# A nanobody interface with a DUF1801 domain-containing protein

The starting design was a nanobody (VHH) with no reliably predicted position on its target, a DUF1801 domain-containing protein from Actinomycetes. All structures and outcomes described here were computed rather than measured.

Target sequence: MSNEHEPDIQAWLAGLGEKQRDEAEALVALVNTADPRIQQAVKWGRITFTVENRWHDWLCGISAAKTGVRLVFHKGVLLDDPDGLLTGSARYVREIPAQRAIGHPDAIRALIHSALTHQTDMLDRP

Starting nanobody: QVKLEESGGGSVQTGGSLRLTCAASGRYVGFALMGWFRQAPGKEREFVSGIKYFGRPTGYADSVKGRFTISRDNAKNTVDLQMNSLKPEDTAIYYCAAKRLSYRGLKPENVDYWGQGTQVTVSS

Residues are numbered sequentially along each chain, without an antibody numbering scheme. Each round altered the best design so far, called the template, and was judged against it.

## The CDR2 and CDR3 loops

Round 1 made Y53G and F54Q in the binder's CDR2, and predicted binding went down relative to the template. Adjacent aromatic rings gave way to a flexible glycine and a polar amide. Neither design could be placed on the target with confidence, so contacts could not explain the decline, and neither change could be blamed individually.

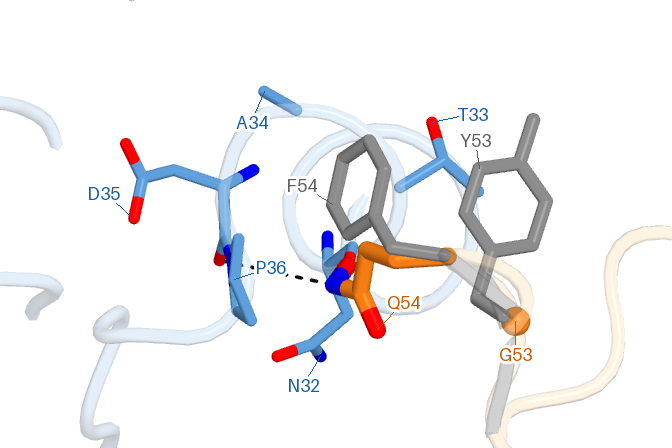
Y53G and F54Q near target Asn32, Thr33 and Asp35, with the old binder laid onto the new pose (old side chains gray, new ones orange, target residues blue). Only one of the repeated predictions is pictured each time, with dashes for its possible hydrogen bonds; the text counts only contacts that most of the models share.

In round 2, the F54Y variant was predicted to bind less avidly than the template. The change added only a hydroxyl to the ring, but the binder's position was again uncertain, leaving no contacts to account for the result. The starting design remained the template.

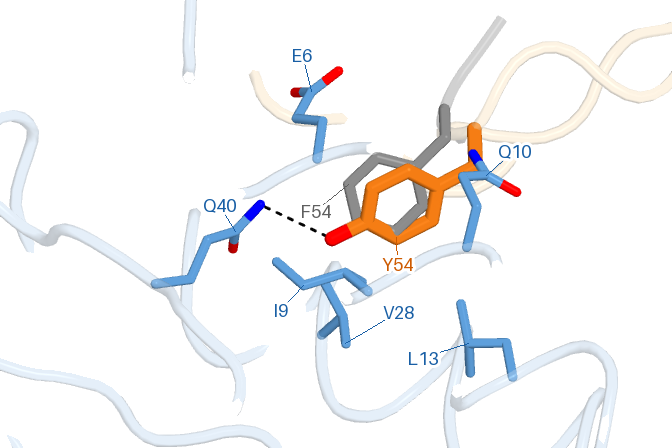
F54Y with target Glu6, Ile9, Gln10, Leu13, Val28 and Gln40.

Round 3 combined K52R in CDR2 with L101M in CDR3, and the modelled association was stronger than in the template. The nanobody now adopted a well-defined position against the target's helices. Its Arg52 formed salt bridges with target Asp22 and Glu25 and also lay against Glu25, while its Met101 rested on target Ala26 and Ile102.

Arginine keeps lysine's charge but spreads it over a broad guanidinium group, which may better span acids one helical turn apart. Methionine's flexible, unbranched chain may likewise have adapted well to the nonpolar patch. Their contributions could not be separated, and both changes were carried forward.

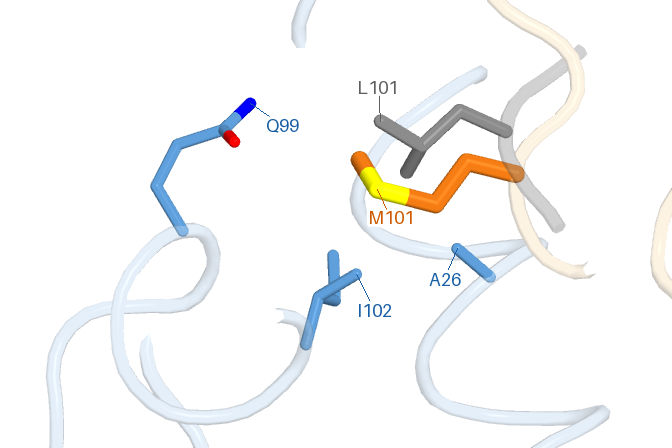
L101M with target Ala26, Gln99 and Ile102.

With S102A in place in round 4, predicted binding rose. Ser102 in the binder's CDR3 had made a hydrogen bond to target Asp22, whereas alanine only grazed that residue. The contacts alone did not explain the gain. Possibly the hydrogen bond had not repaid the cost of stripping water from the hydroxyl. Ala102 joined the template.

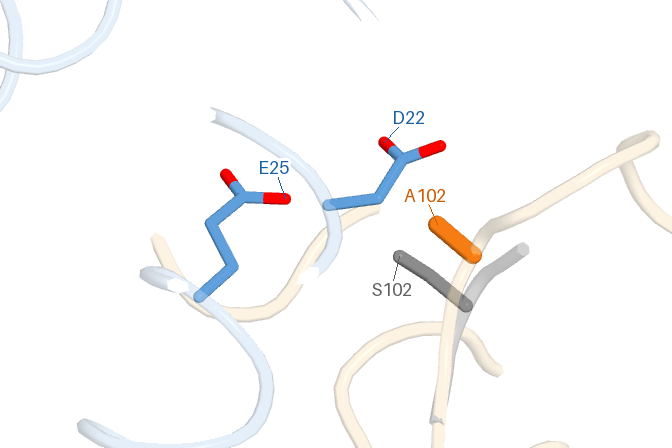
S102A with target Asp22 and Glu25.

## The CDR1 and CDR2 contacts

Round 5 introduced Y28L in CDR1, and computed binding went up sharply against the template. The binder's Tyr28 had lain against target Pro105, Asp106 and Arg109, with a hydrogen bond to Asp106. Leucine instead fitted against target Thr33 and Arg109.

The effects spread beyond that position. Binder Val29 gained contact with target Pro105, binder Arg52 and Tyr53 settled against target Glu25, and binder Arg27 was no longer close to the similarly charged target Arg109. The smaller nonpolar side chain may therefore have let the loops seat more closely and with less repulsion. Leu28 was retained.

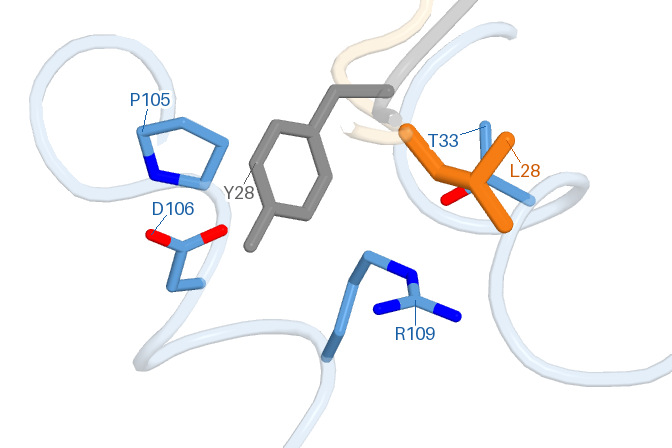
Y28L with target Thr33, Pro105, Asp106 and Arg109.

The F54I variant of round 6 was expected to bind far less avidly than the template. The binder's Phe54 had nestled among target Glu6, Ile9, Gln10, Leu13 and Val28, of which isoleucine reached only Gln10 and Leu13. Binder Ala32 and Met101 also lost their packing against target Ala26, as did binder Tyr53 against target Glu25. Hydrophobicity alone was apparently insufficient, since a short, branched chain cannot reproduce the reach and shape of a phenyl ring. The change was discarded.

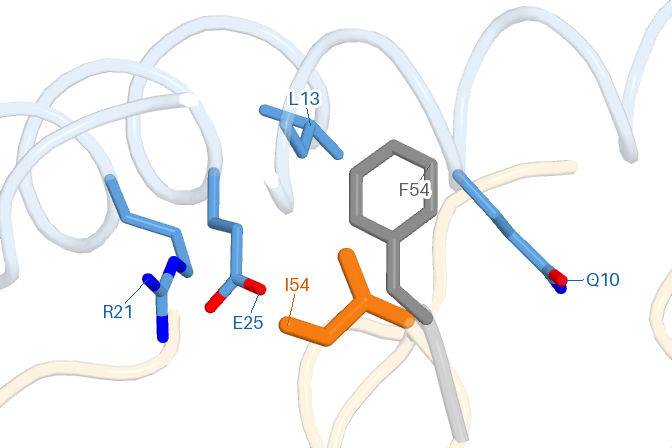
F54I with target Gln10, Leu13, Arg21 and Glu25, the old binder laid onto the new pose.

In round 7's R52I variant, predicted attachment was much weaker than in the template. Isoleucine could not replace the salt bridges from binder Arg52 to target Asp22 and Glu25, and the nanobody no longer had a dependable placement. This suggested that pairing with the acidic patch helped to anchor the whole binder. Arg52 stayed.

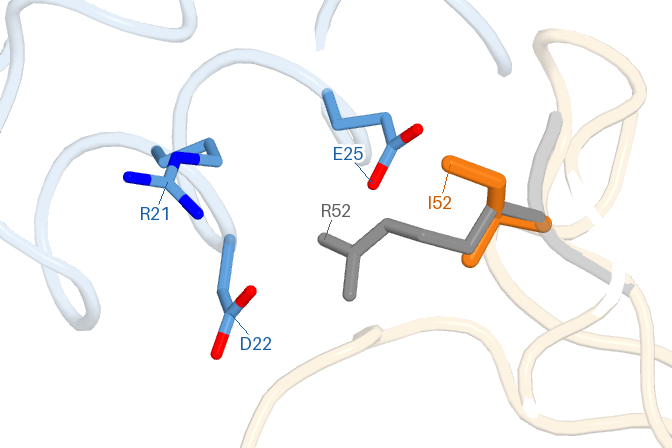
R52I with target Arg21, Asp22 and Glu25, the variant laid onto the earlier design's pose.

## The CDR3 contacts and the start of CDR1

With R100Y and A102R installed in round 8, predicted binding fell steeply. The binder's Arg100 had hydrogen-bonded to the backbone of target Ile102 and leaned on that residue and Pro105. The binder's own Ala102 had only brushed target Asp22 and Glu25. No reliable arrangement emerged for the variant.

Tyrosine may have been unable to reproduce the backbone bond, or the new arginine may have been too bulky despite the acids nearby. The paired changes left both explanations open, and neither change was kept.

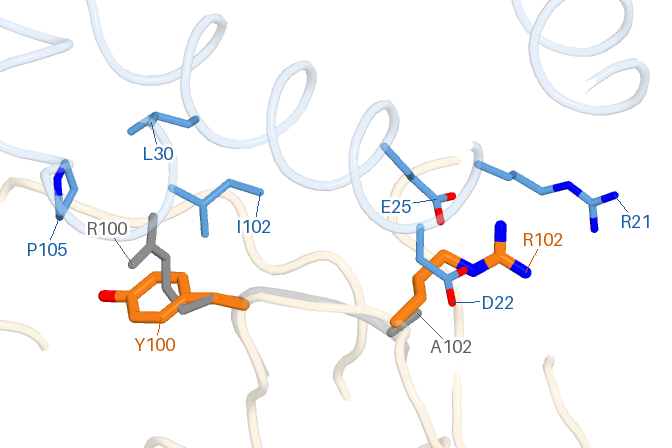
R100Y and A102R with target Asp22, Glu25, Ile102 and Pro105, the variant laid onto the earlier design's pose.

Round 9 placed L28T and A102T on the binder, and modelled binding dropped far below the template's. Where binder Leu28 had packed against target Thr33 and Arg109, threonine made a backbone hydrogen bond with Arg109. Binder Thr102 replaced alanine's light touch with a hydrogen bond to target Asp22, as serine had once made.

Meanwhile, binder Arg27 returned to the vicinity of target Arg109, binder Ala32 lost its packing against target Ala26, and binder Arg52 and Tyr53 lost theirs against target Glu25. The new hydrogen bonds seemingly did not offset looser packing and renewed repulsion, although neither threonine could be singled out. The template was unchanged.

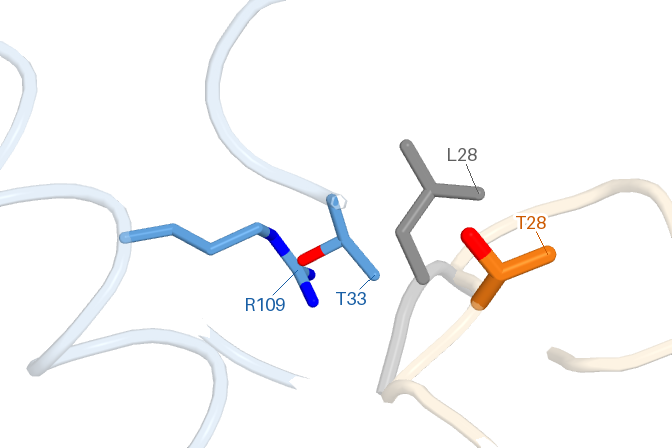
L28T with target Thr33 and Arg109.

In round 10, the G30E variant was predicted to hold the target much less tightly than the template did. Gly30 in CDR1 had made only glancing contact with target Ala29, Leu30 and Thr33. Glutamate formed a salt bridge with target Arg109, but binder Val29 lost its contact with target Pro105. The loop may have needed glycine's small size or backbone freedom more than it benefited from an ion pair. Gly30 was preserved.

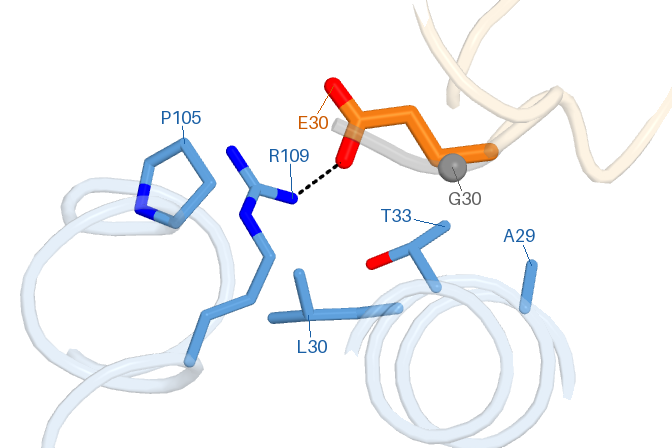
G30E with target Ala29, Leu30, Thr33, Pro105 and Arg109.

## The aromatic residues and their neighbours

Round 11 paired Y53V with F54W, and the computed interaction was far weaker than in the template. Binder Tyr53 had stretched across target Glu25, Val28 and Ala29, whereas valine reached only Ala29. Tryptophan kept phenylalanine's contacts with target Ile9, Leu13 and Val28 and added the strand residue Gln40, but gave up Glu6 and Gln10. Binder Met101 also lost its packing against target Ala26 and Gln99.

The larger ring may have shifted the binder, or valine may have covered too little of the helix. This round could not distinguish the two, and both changes were dropped.

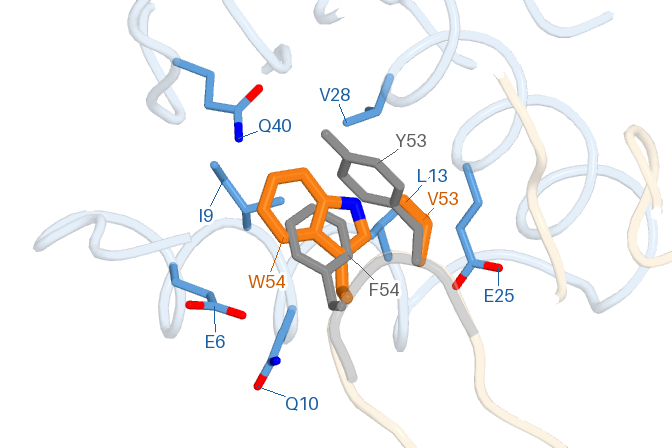
Y53V and F54W with target Ile9, Leu13, Glu25, Val28 and Gln40.

With F54L in round 12, expected binding fell a long way. The template's ring had engaged the target surface around Ile9, Leu13 and Val28, but the leucine variant could not be positioned reliably. Together with the isoleucine and tyrosine results, this suggested that the site suited a flat, wholly nonpolar ring of phenylalanine's size. The template kept Phe54.

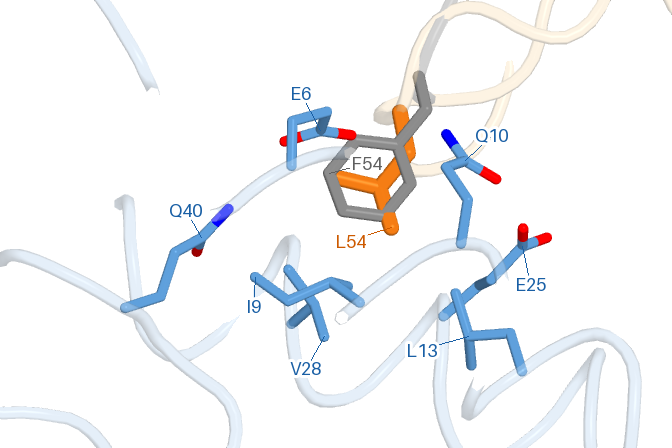
F54L with target Glu6, Ile9, Gln10, Leu13 and Val28.

Round 13 made F31I in CDR1, and predicted binding was greatly reduced relative to the template. Binder Phe31 had scarcely met target Ala29, yet its replacement left the nanobody without a well-supported position. So slight a contact did not explain the loss. The ring may instead have supported the shape of the binder's own loops, and it stayed in the template.

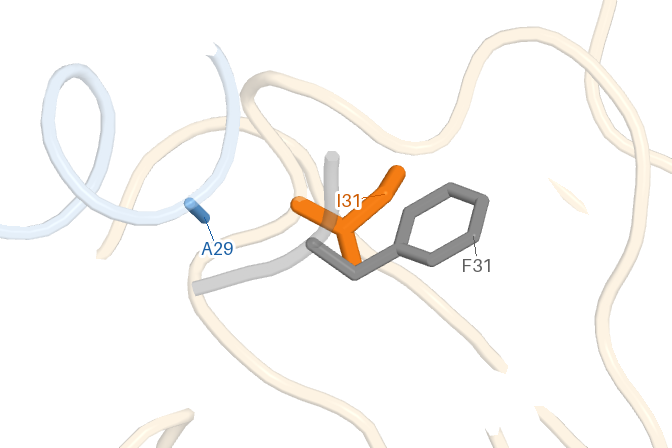
F31I with target Ala29, the variant laid onto the earlier design's pose.

The R52H variant of round 14 was predicted to bind far less avidly than the template. Arginine's salt bridges to target Asp22 and Glu25 gave way to an uncertain placement. Histidine is shorter and mostly uncharged at neutral pH, so the result, like that for isoleucine, was consistent with a need for reach and positive charge. The change was not adopted.

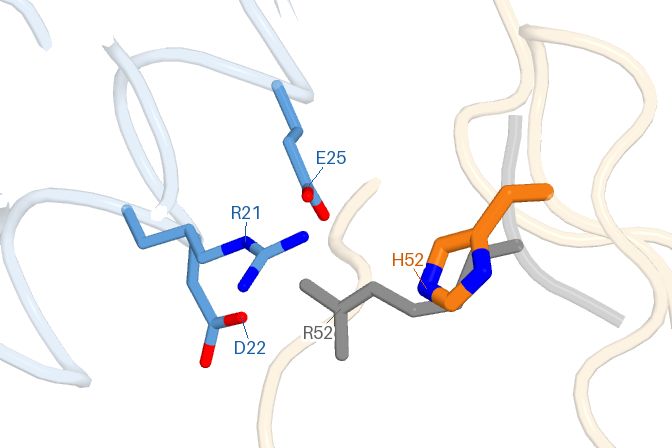
R52H with target Arg21, Asp22 and Glu25.

In round 15's variant, carrying A32L and F54L, the modelled association was much weaker than in the template. Binder Ala32 had sat against target Glu25 and Ala26, and binder Phe54 against the patch around target Leu13, but the variant had no trustworthy position. Leucine at position 32 may have crowded the target helix. However, F54L alone had already caused a large predicted loss, so the effect of A32L remained unknown. Neither change was kept.

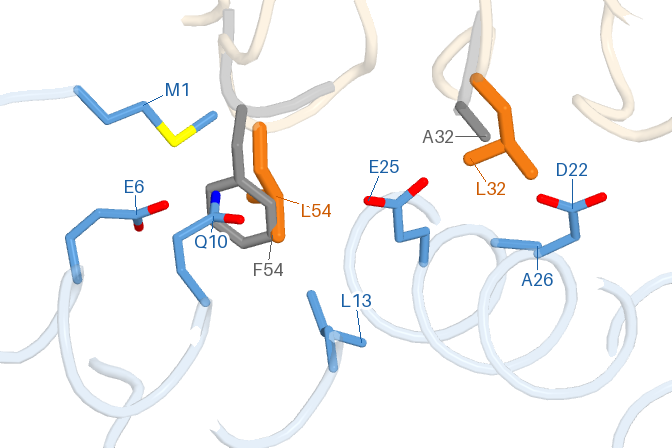
A32L and F54L with target Glu6, Gln10, Leu13, Asp22, Glu25 and Ala26.

## The whole interface

The best design overall was the template established in round 5, carrying Y28L, K52R, L101M and S102A. It was predicted to bind far better than the starting nanobody, through a confidently modelled interface.

Final nanobody: QVKLEESGGGSVQTGGSLRLTCAASGRLVGFALMGWFRQAPGKEREFVSGIRYFGRPTGYADSVKGRFTISRDNAKNTVDLQMNSLKPEDTAIYYCAAKRMAYRGLKPENVDYWGQGTQVTVSS

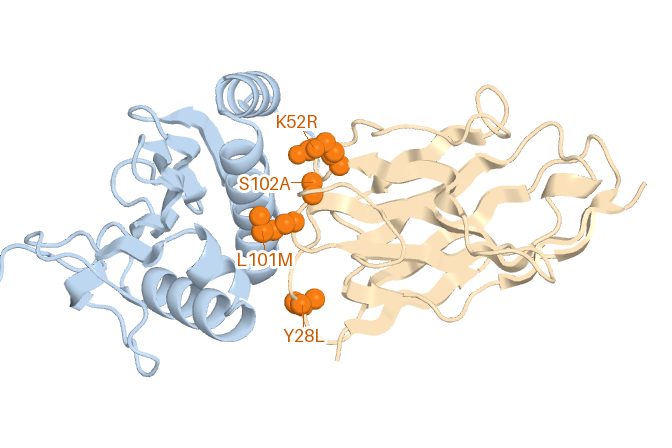
The final complex, with the target pale blue, the binder pale orange and the side chains that differ from the start shown as orange spheres.

The predictions favored a binder that combined charge pairing with close packing across the target's helices. In CDR2, this meant arginine at position 52 facing target Asp22 and Glu25, tyrosine at 53 lying along target Glu25, Val28 and Ala29, and phenylalanine at 54 against the patch around target Ile9, Leu13 and Val28. In CDR3, Arg100 reached the backbone of target Ile102, the flexible Met101 spanned target Asp22, Glu23, Ala26, Gln99 and Ile102, and alanine was preferred to serine at binder position 102.

In CDR1, the favored design had a medium-sized nonpolar residue, Leu28, against target Thr33 and Arg109. Binder Arg27 formed a salt bridge with target Asp106, binder Val29 met target Pro105, and the binder's small Ala32 sat against target Glu25 and Ala26. Glycine at 30 and phenylalanine at 31 were preferred despite their sparse contacts.

The predictions argued against aliphatic replacements for binder Phe54, shorter uncharged residues at position 52, and arrangements that brought binder Arg27 near target Arg109. They also disfavored new hydrogen bonds or salt bridges obtained at the expense of the surrounding packing.